# Fitting a Minibinder to a Thymidylate Kinase

A site that mixes aromatic rings with charged side chains poses a chemical problem: a binder must cover the nonpolar surface without stranding polar groups away from water. The putative thymidylate kinase of Aeropyrum pernix presents such a site to a 65-residue helical minibinder. All structures and changes in binding described here are computed, and none has been checked by experiment.

Target sequence: MRIVALEGIDGSGVSTHSRLLHARLAGAGVKSCLWKEPTEGPVGRLIRGFLRSTEGVDSDLMALLFAADRLWGLRLGVVERCGGSPEVLVVDRYKYSSLAYQGVGSGLEWVDAVNRKAPEAEILVYIDVPTEVALRRITARERREVFETPEFLERVKSMYEEVLRLARARGVKVIRVEGVRGGVERGIEDVQGEIAERVFEALGLARA

Starting binder: MTAEEEKVINPHYNAAFFHELARHPGSPSLRRTGERNAAVLKRMADRGNEEARDLYHALRRLLAR

Here is the predicted structure of the unmutated complex.
């Protein structure tokens, strides 16, 4: 089973591109499964339960739960839900989301140590959207107070840069795809076209 | 679903954001972001989204501190 993880801050289009990449792989005859974390398994349900309760919002606790849910998925849930082991698992957020989001509150080194038993993705697709563009997608077209402190997502985006460096050092094939080129936001079809082309090449698959 | 709606139900985002808001209840930036997120969650809840309703109430409790 080959893991292709899609990552990015909120507003970068991770879920859309995960679905589209899975569809392209399946359309090319690849035994592909689309997987999303946190899972719908027992640990994923526990994560959602803690988020509904203010008692369970501790970053260290949540990082541990995300890591446990991930191992449940890889060791039990994927085989059960995908009808066996797929050739390619397309993961809509993987361990790198935990490192980036929980790294802000718990520190990257600790969250990484907690996740050491989770295998590295073969391919990490990072959808790189400037924070100001992601924020426009996330908020109404409204003038913001330019003197305000940076949004939390700016901290997450900075952490993603450290996560990408770590992944590269471990031999992960990091595919950075820009959501903005020459000051112009790219359409979904344009971004997905690049994702699919580079992922197919990196997997050694016949070009679609 | 809009990008804004996807953000406010993203468990990774919420786990991190709720943690920061709980640790810094006096932060004007975090509280303002929290109020915006709560408004989105409420609109989703008003359309029948039960997950958004639960998250809305959890976020309101954090903001009330």
């Amino acid at each position: 089973m080959r893991i292709v993880a899609l990552e990015g801050i909120d507003g970068s289009g991770v879920s859309t591109h995960s679905r589209l990449l899975h569809a392209r792989l399946a359309g090319a005859g690849v035994k592909s499964c689309l997987w999303k974390e946190p899972t719908e398994g027992p640990v994923g349900r526990l994560i959602r339960g803690f988020l509904r309760s203010t008692e369970g919002v501790d970053s260290d606790l949540m990082a541990l739960l995300f890591a446990a849910d991930r191992l449940w998925g890889l060791r039990l849930g994927v085989v059960e839900r995908c009808g066996g082991s797929p050739e390619v698992l397309v993961v809509d957020r993987y361990k790198y989301s935990s490192l980036a989001y929980q790294g802000v509150g718990s520190g990257l080194e600790w969250v990484d140590a907690v996740n050491r038993k989770a295998p590295e993705a073969e391919i990490l697709v990072y959808i790189d959207v400037p924070t100001e563009v992601a924020l426009r997608r996330i908020t109404a077209r409204e003038r913001r107070e330019v003197f305000e402190t940076p949004e939390f997502l700016e901290r997450v985006k900075s952490m993603y840069e450290e996560v990408l460096r770590l992944a590269r050092a471990r031999g992960v094939k990091v595919i950075r795809v820009e959501g903005v080129r020459g000051g112009v936001e790219r359409g979904i079809e344009d971004v997905q076209g690049e994702i699919a082309e580079r992922v197919f090449e990196a997997l050694g698959l016949a070009r679609a | 679903m809009t990008a804004e709606e996807e953000k406010v139900i993203n468990p990774h985002y919420n786990a991190a954001f709720f943690h920061e808001l709980a640790r810094h209840p006096g932060s004007p930036s975090l509280r303002r972001t929290g109020e915006r997120n709560a408004a989105v969650l409420k609109r989703m809840a008003d359309r029948g989204n039960e997950e958004a309703r639960d998250l809305y109430h959890a976020l309101r409790r954090l903001l009330a501190r």

Each trial mutates the parent sequence, the best binder so far, and is judged against it.

## The central pocket and its surroundings

In trial 1, H12F is predicted to boost binding and is kept. Binder His12, on helix 2, lies among target Phe66, Arg93, Ser97 and Tyr101. Phenylalanine retains these neighbors and the backbone hydrogen bond to target Gln102, while adding Glu37, Pro38 and Ser98, which suggests a fuller pocket.

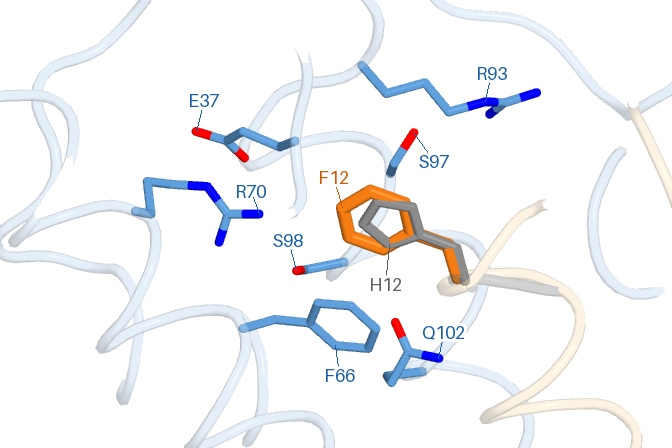
H12F, with the old side chain gray, the new one orange, and target residues including Glu37, Phe66 and Arg93 blue. Here and below, any dashes link polar atoms that lie close in one sampled model; some don't hold up in repeat predictions, and the text doesn't count them.

Trial 2, K7F+P11L, is expected to hurt greatly. In the parent sequence, Lys7 touches target Asp10 and Ile138, and Pro11 meets target Pro38 and Phe66. Proline often suits the start of a helix, but the mutant cannot be placed reliably, leaving the cause open.

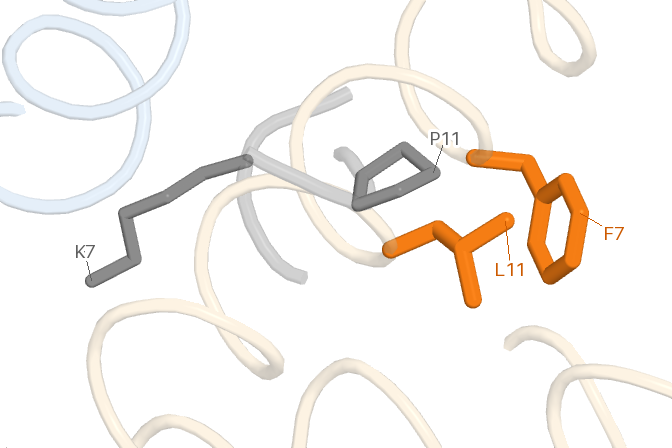
K7F+P11L, with the old binder superimposed on the new pose.

P11A+E20Q+R36Y, trial 3, sharply diminishes predicted binding. It replaces the same proline, the glutamate paired with target Arg155, and an arginine touching target Thr139. The pose is again uncertain; proline loss is a shared suspect, though never tested alone.

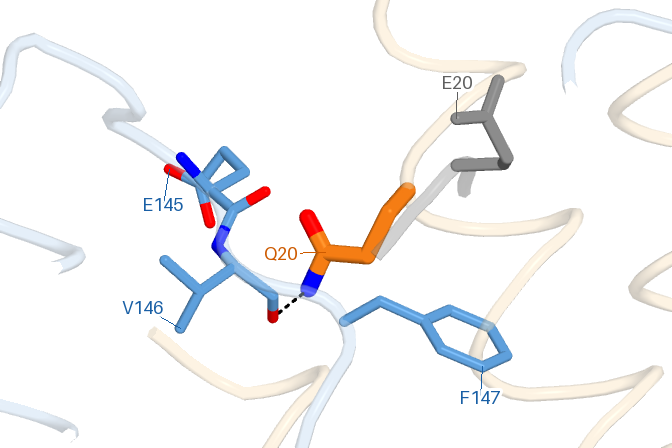
E20Q near target Glu145, Val146 and Phe147, with the old binder superimposed on the new pose.

A large loss is also predicted for F12R+F18W in trial 4. Binder Phe12 occupies the pocket, while Phe18 rests on target Leu51 and Val57. Arginine might be repelled by target Arg93, or tryptophan might be too bulky, but no dependable model settles this.

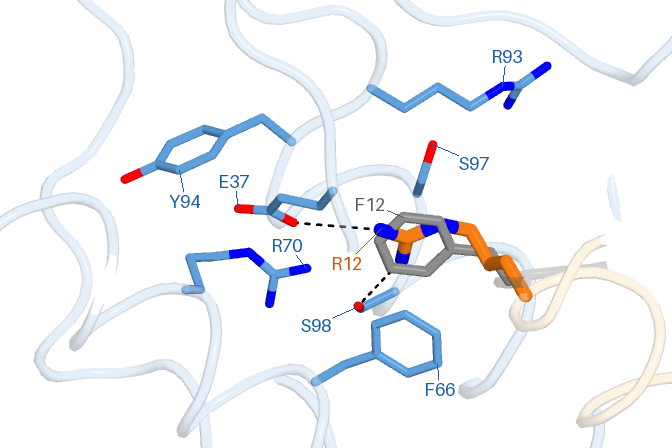
F12R among target Glu37, Phe66, Arg70 and Arg93.

Trial 5, E4Q+F12H+N14H, is expected to help and becomes the parent sequence. The restored binder His12 hydrogen-bonds to target Ser98, plausibly satisfying a buried polar group. Yet binder position 4 leaves target Ile138 and Thr139, and His14 only grazes target Leu51, so the gain has no clear single source.

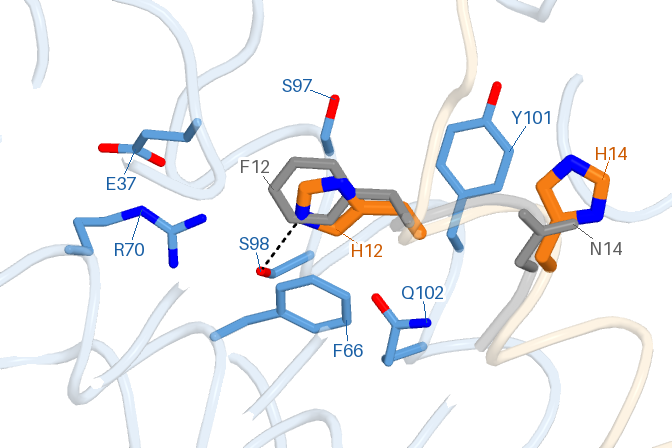
F12H and N14H, with target Phe66, Ser98 and Tyr101.

Repeating H12F in trial 6 is predicted to diminish binding severely. The ring gives up the hydrogen bond to target Ser98 without reaching Glu37 or Pro38, and binder Phe17 loses target Phe152. The same mutation apparently seats differently in this background.

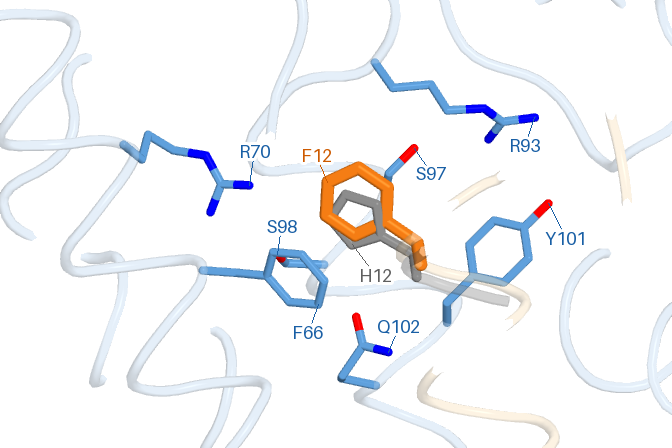
H12F beside target Phe66, Arg93 and Ser98.

## The acidic rim and the aromatic core

Trial 7, S29D, is expected to help slightly and is retained. On binder helix 3, serine's hydrogen bond to target Glu151 gives way to one from aspartate to that residue's backbone, and binder Thr33 gains target Pro150. Repulsion between the neighboring carboxylates may limit the benefit.

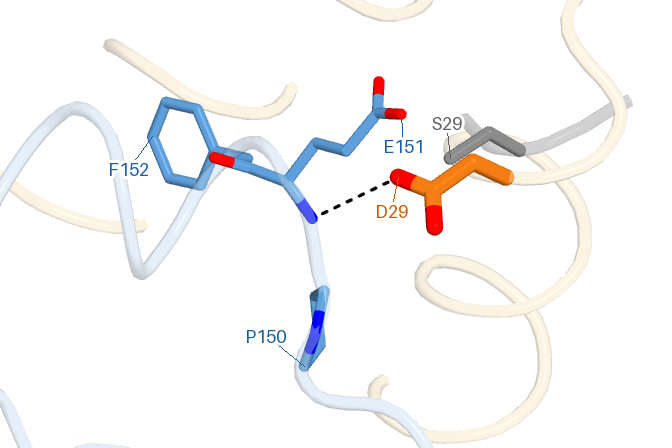
S29D beside target Pro150, Glu151 and Phe152.

Predicted binding falls with Q4E+K7R+D29S in trial 8. Binder Glu4 pairs with target Arg19, but Arg7, like the lysine before it, finds no lasting partner. Binder Ser29 scarcely reaches target Glu151, and the Pro150 contact disappears, so a looser rim may outweigh the new salt bridge.

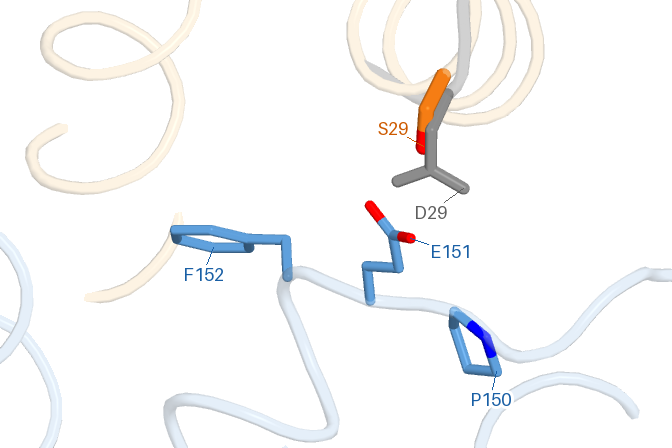
D29S beside target Pro150, Glu151 and Phe152.

H12F+Y13F, trial 9, leaves predicted binding about level and is not kept. Binder Phe12 trades the bond to target Ser98 for wider packing that includes Glu37 and Pro38. Binder position 13 still touches target Asp10, Tyr101 and Phe152, suggesting that these contacts need no hydroxyl.

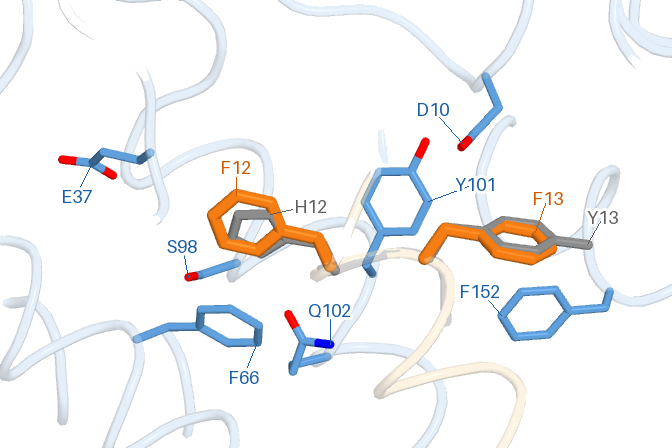
H12F+Y13F, with target Asp10, Phe66, Tyr101 and Phe152.

In trial 10, E20Q is expected to make little difference and is set aside. Glutamine stays against target Phe152 and replaces the salt bridge to Arg155 with a hydrogen bond. A neutral polar partner seems sufficient here.

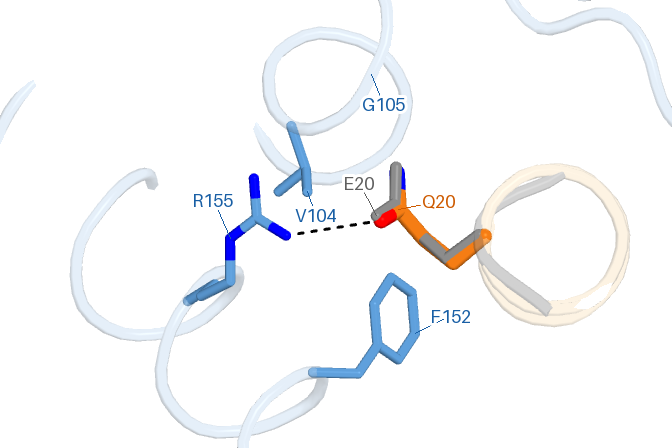
E20Q near target Val104, Phe152 and Arg155.

Trial 11 applies H12F alone, which is expected to hurt badly. As in trial 6, the bond to target Ser98 goes without compensation from Glu37 or Pro38. Binder Phe17 also leaves target Phe152, and binder Asp29 loses its hydrogen bond, suggesting a disturbance beyond the pocket.

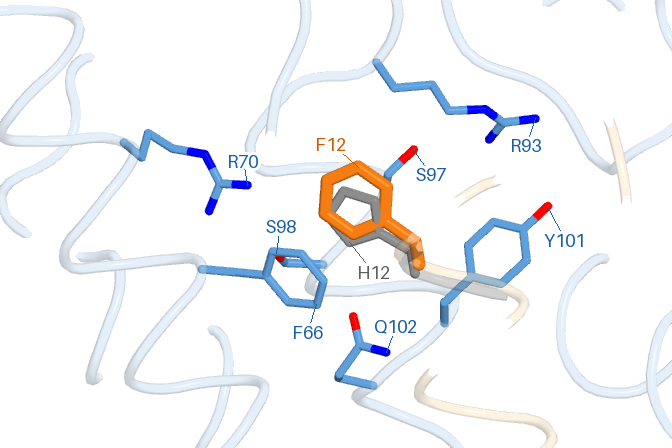
H12F among target Phe66, Ser98 and Tyr101.

Y13M, trial 12, is predicted to diminish binding greatly. Methionine keeps tyrosine's neighbors and adds target Thr149 and Leu153, but the binder shifts: its His12, Ala15 and Ala16 lose interactions with target Ser98, Phe66 and Tyr101, respectively. A rigid ring probably helps position helix 2.

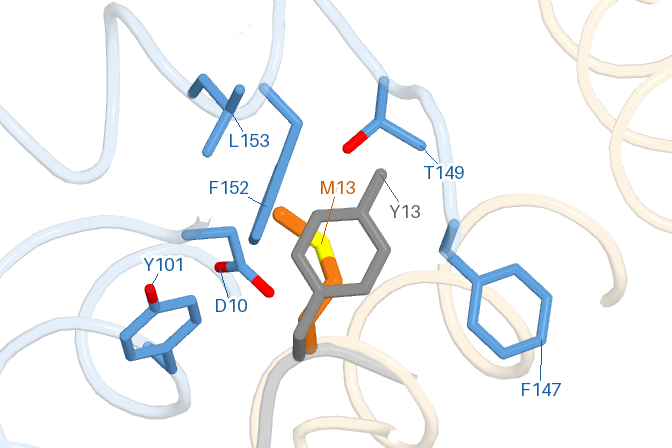
Y13M, with target Asp10, Tyr101, Thr149 and Phe152.

## The flanking helices and the pocket's edges

No appreciable change is predicted for R61L in trial 13, and the parent sequence stands. On binder helix 4, arginine's hydrogen bond to the target Arg52 backbone yields to leucine packing against target Thr54, apparently an even exchange.

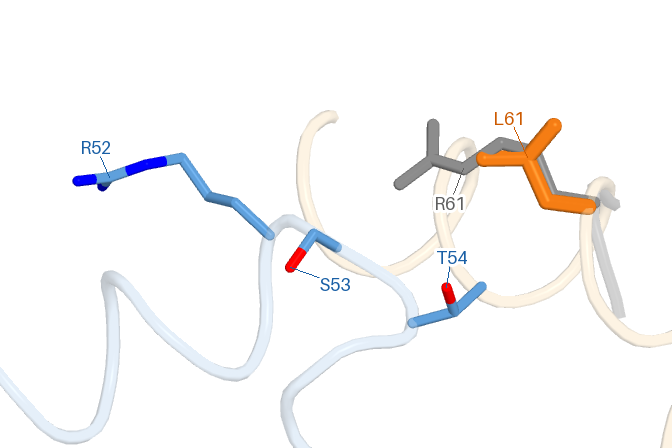
R61L near target Arg52, Ser53 and Thr54.

Trial 14, K7L+R36Y, is predicted to boost binding and is carried forward. Binder Leu7 touches target Asp10, where lysine had no stable contact. Binder Tyr36 keeps arginine's contacts with target Leu135 and Thr139 but not Phe147. The binder's N-terminus also gains target Ser15 and Thr16, so helix 1 may sit better, though neither mutation can be credited alone.

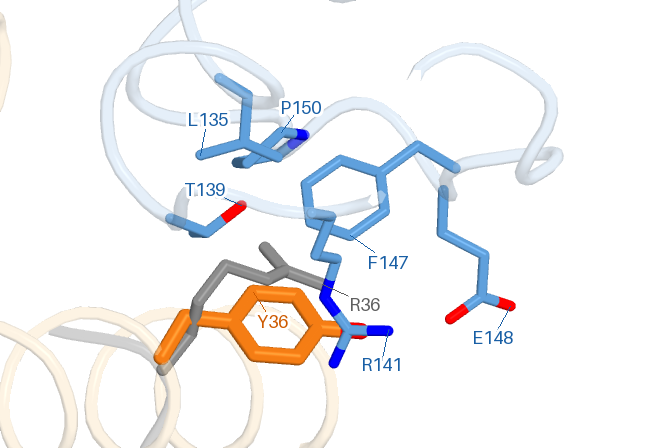
R36Y beside target Leu135, Thr139 and Phe147.

I9G+H12F is expected to help in trial 15, and both enter the parent sequence. Binder Gly9 loses isoleucine's packing against target Lys36 but preserves the backbone hydrogen bond. Binder Phe12 gives up the bond to target Ser98 and reaches Glu37 and Pro38. Glycine may free the ring to settle, although trials 1 and 9 show the same contacts without it.

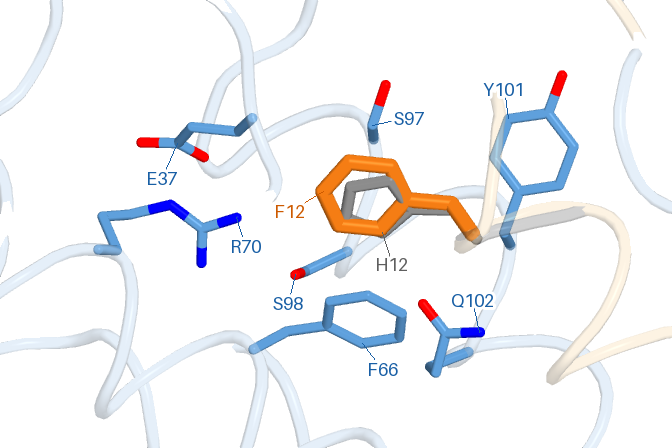
H12F among target Glu37, Phe66, Ser98 and Tyr101.

Trial 16, G9S+H19Q, is predicted to be roughly neutral and is not adopted. Serine maintains the backbone bond to target Lys36. Glutamine, like histidine, bonds to the target Ser59 backbone and adds Asp58 and Val57, but lost packing on target Ile138 and Leu51 may offset this.

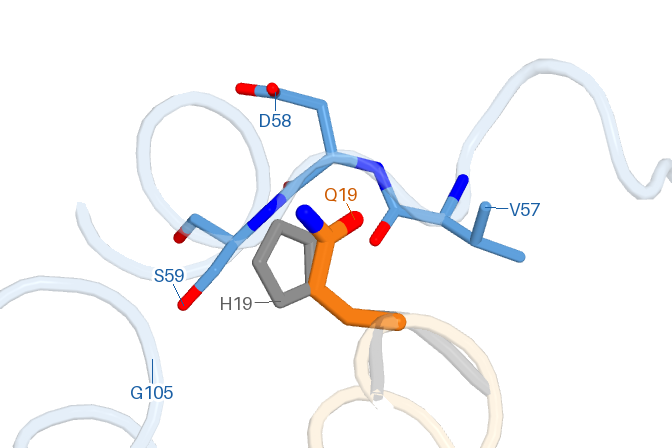
H19Q near target Val57, Asp58 and Ser59.

With A3E+E6S+A16F in trial 17, predicted binding drops steeply. Binder Glu3 gains a salt bridge to target Arg137. However, the hydrogen bonds from binder Glu6 to target Gly13, Val14 and Thr16 give way to a serine bond to target Gly11. Binder Phe16 extends beyond alanine's partners, target Tyr101 and Phe152, to Val104 and Val156. Lost hydrogen bonds, crowding or both could be responsible.

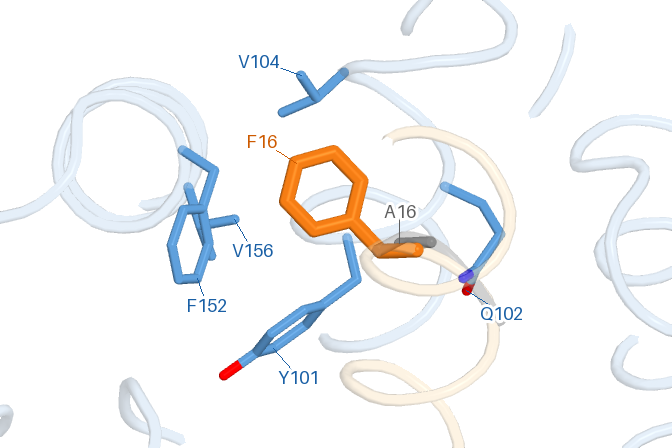
A16F among target Tyr101, Val104, Phe152 and Val156.

Trial 18, E20Q+D29N+N37V, is expected neither to help nor to hurt, and is dropped. Binder Gln20 loses the salt bridge to target Arg155, while binder Asn29 removes a charge near target Glu148 and Glu151 and adds hydrogen bonds to Glu148 and Thr149. These effects may cancel. Binder position 37 has no persistent partner in either form.

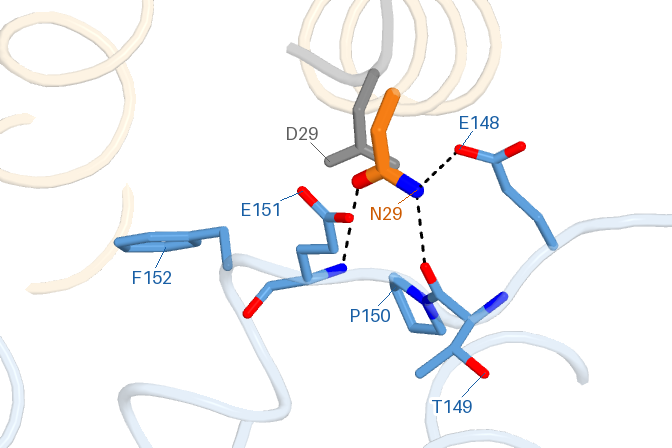
D29N beside target Glu148, Thr149 and Glu151.

## The whole interface

The best design comes from trial 15 and carries E4Q+K7L+I9G+H12F+N14H+S29D+R36Y. Its interface is modelled with confidence, and it is predicted to bind far better than the starting design.

Final binder: MTAQEELVGNPFYHAAFFHELARHPGSPDLRRTGEYNAAVLKRMADRGNEEARDLYHALRRLLAR

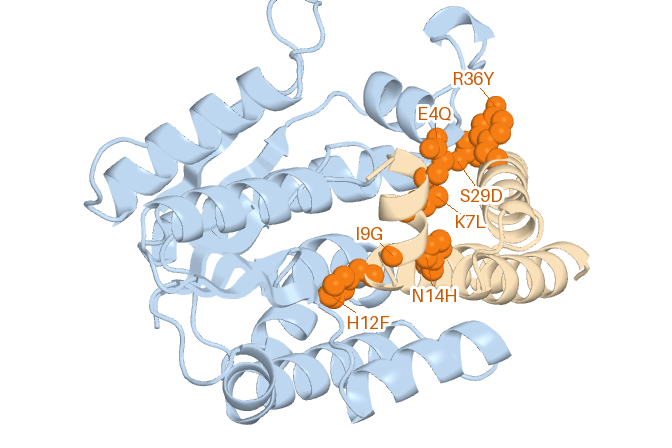
The final complex, with the target pale blue, the binder pale orange, and side chains that differ from the start as orange spheres.

The predictions favor a binder anchored by helix 2, with Pro11 against target Pro38 and Phe66, and an aromatic residue 13 and probably a small residue 16 against target Tyr101 and Phe152. Binder position 12 depends on context: histidine can hydrogen-bond to target Ser98, whereas phenylalanine fares best when it extends toward target Pro38.

Around this core, the favored binder has Glu6 bonded to the target backbone at residues 13, 14 and 16, the pair Leu7 and Tyr36, and a residue such as Asp29 that bonds to the target Glu151 backbone. Charge appears optional at binder positions 20 and 61. The predictions argue against methionine at 13 and against assuming that Phe12 suits every background. Less certainly, because these mutations come only in combinations, they disfavor replacing Pro11, shortening Glu6, placing arginine at 12, and enlarging residue 16 or 18.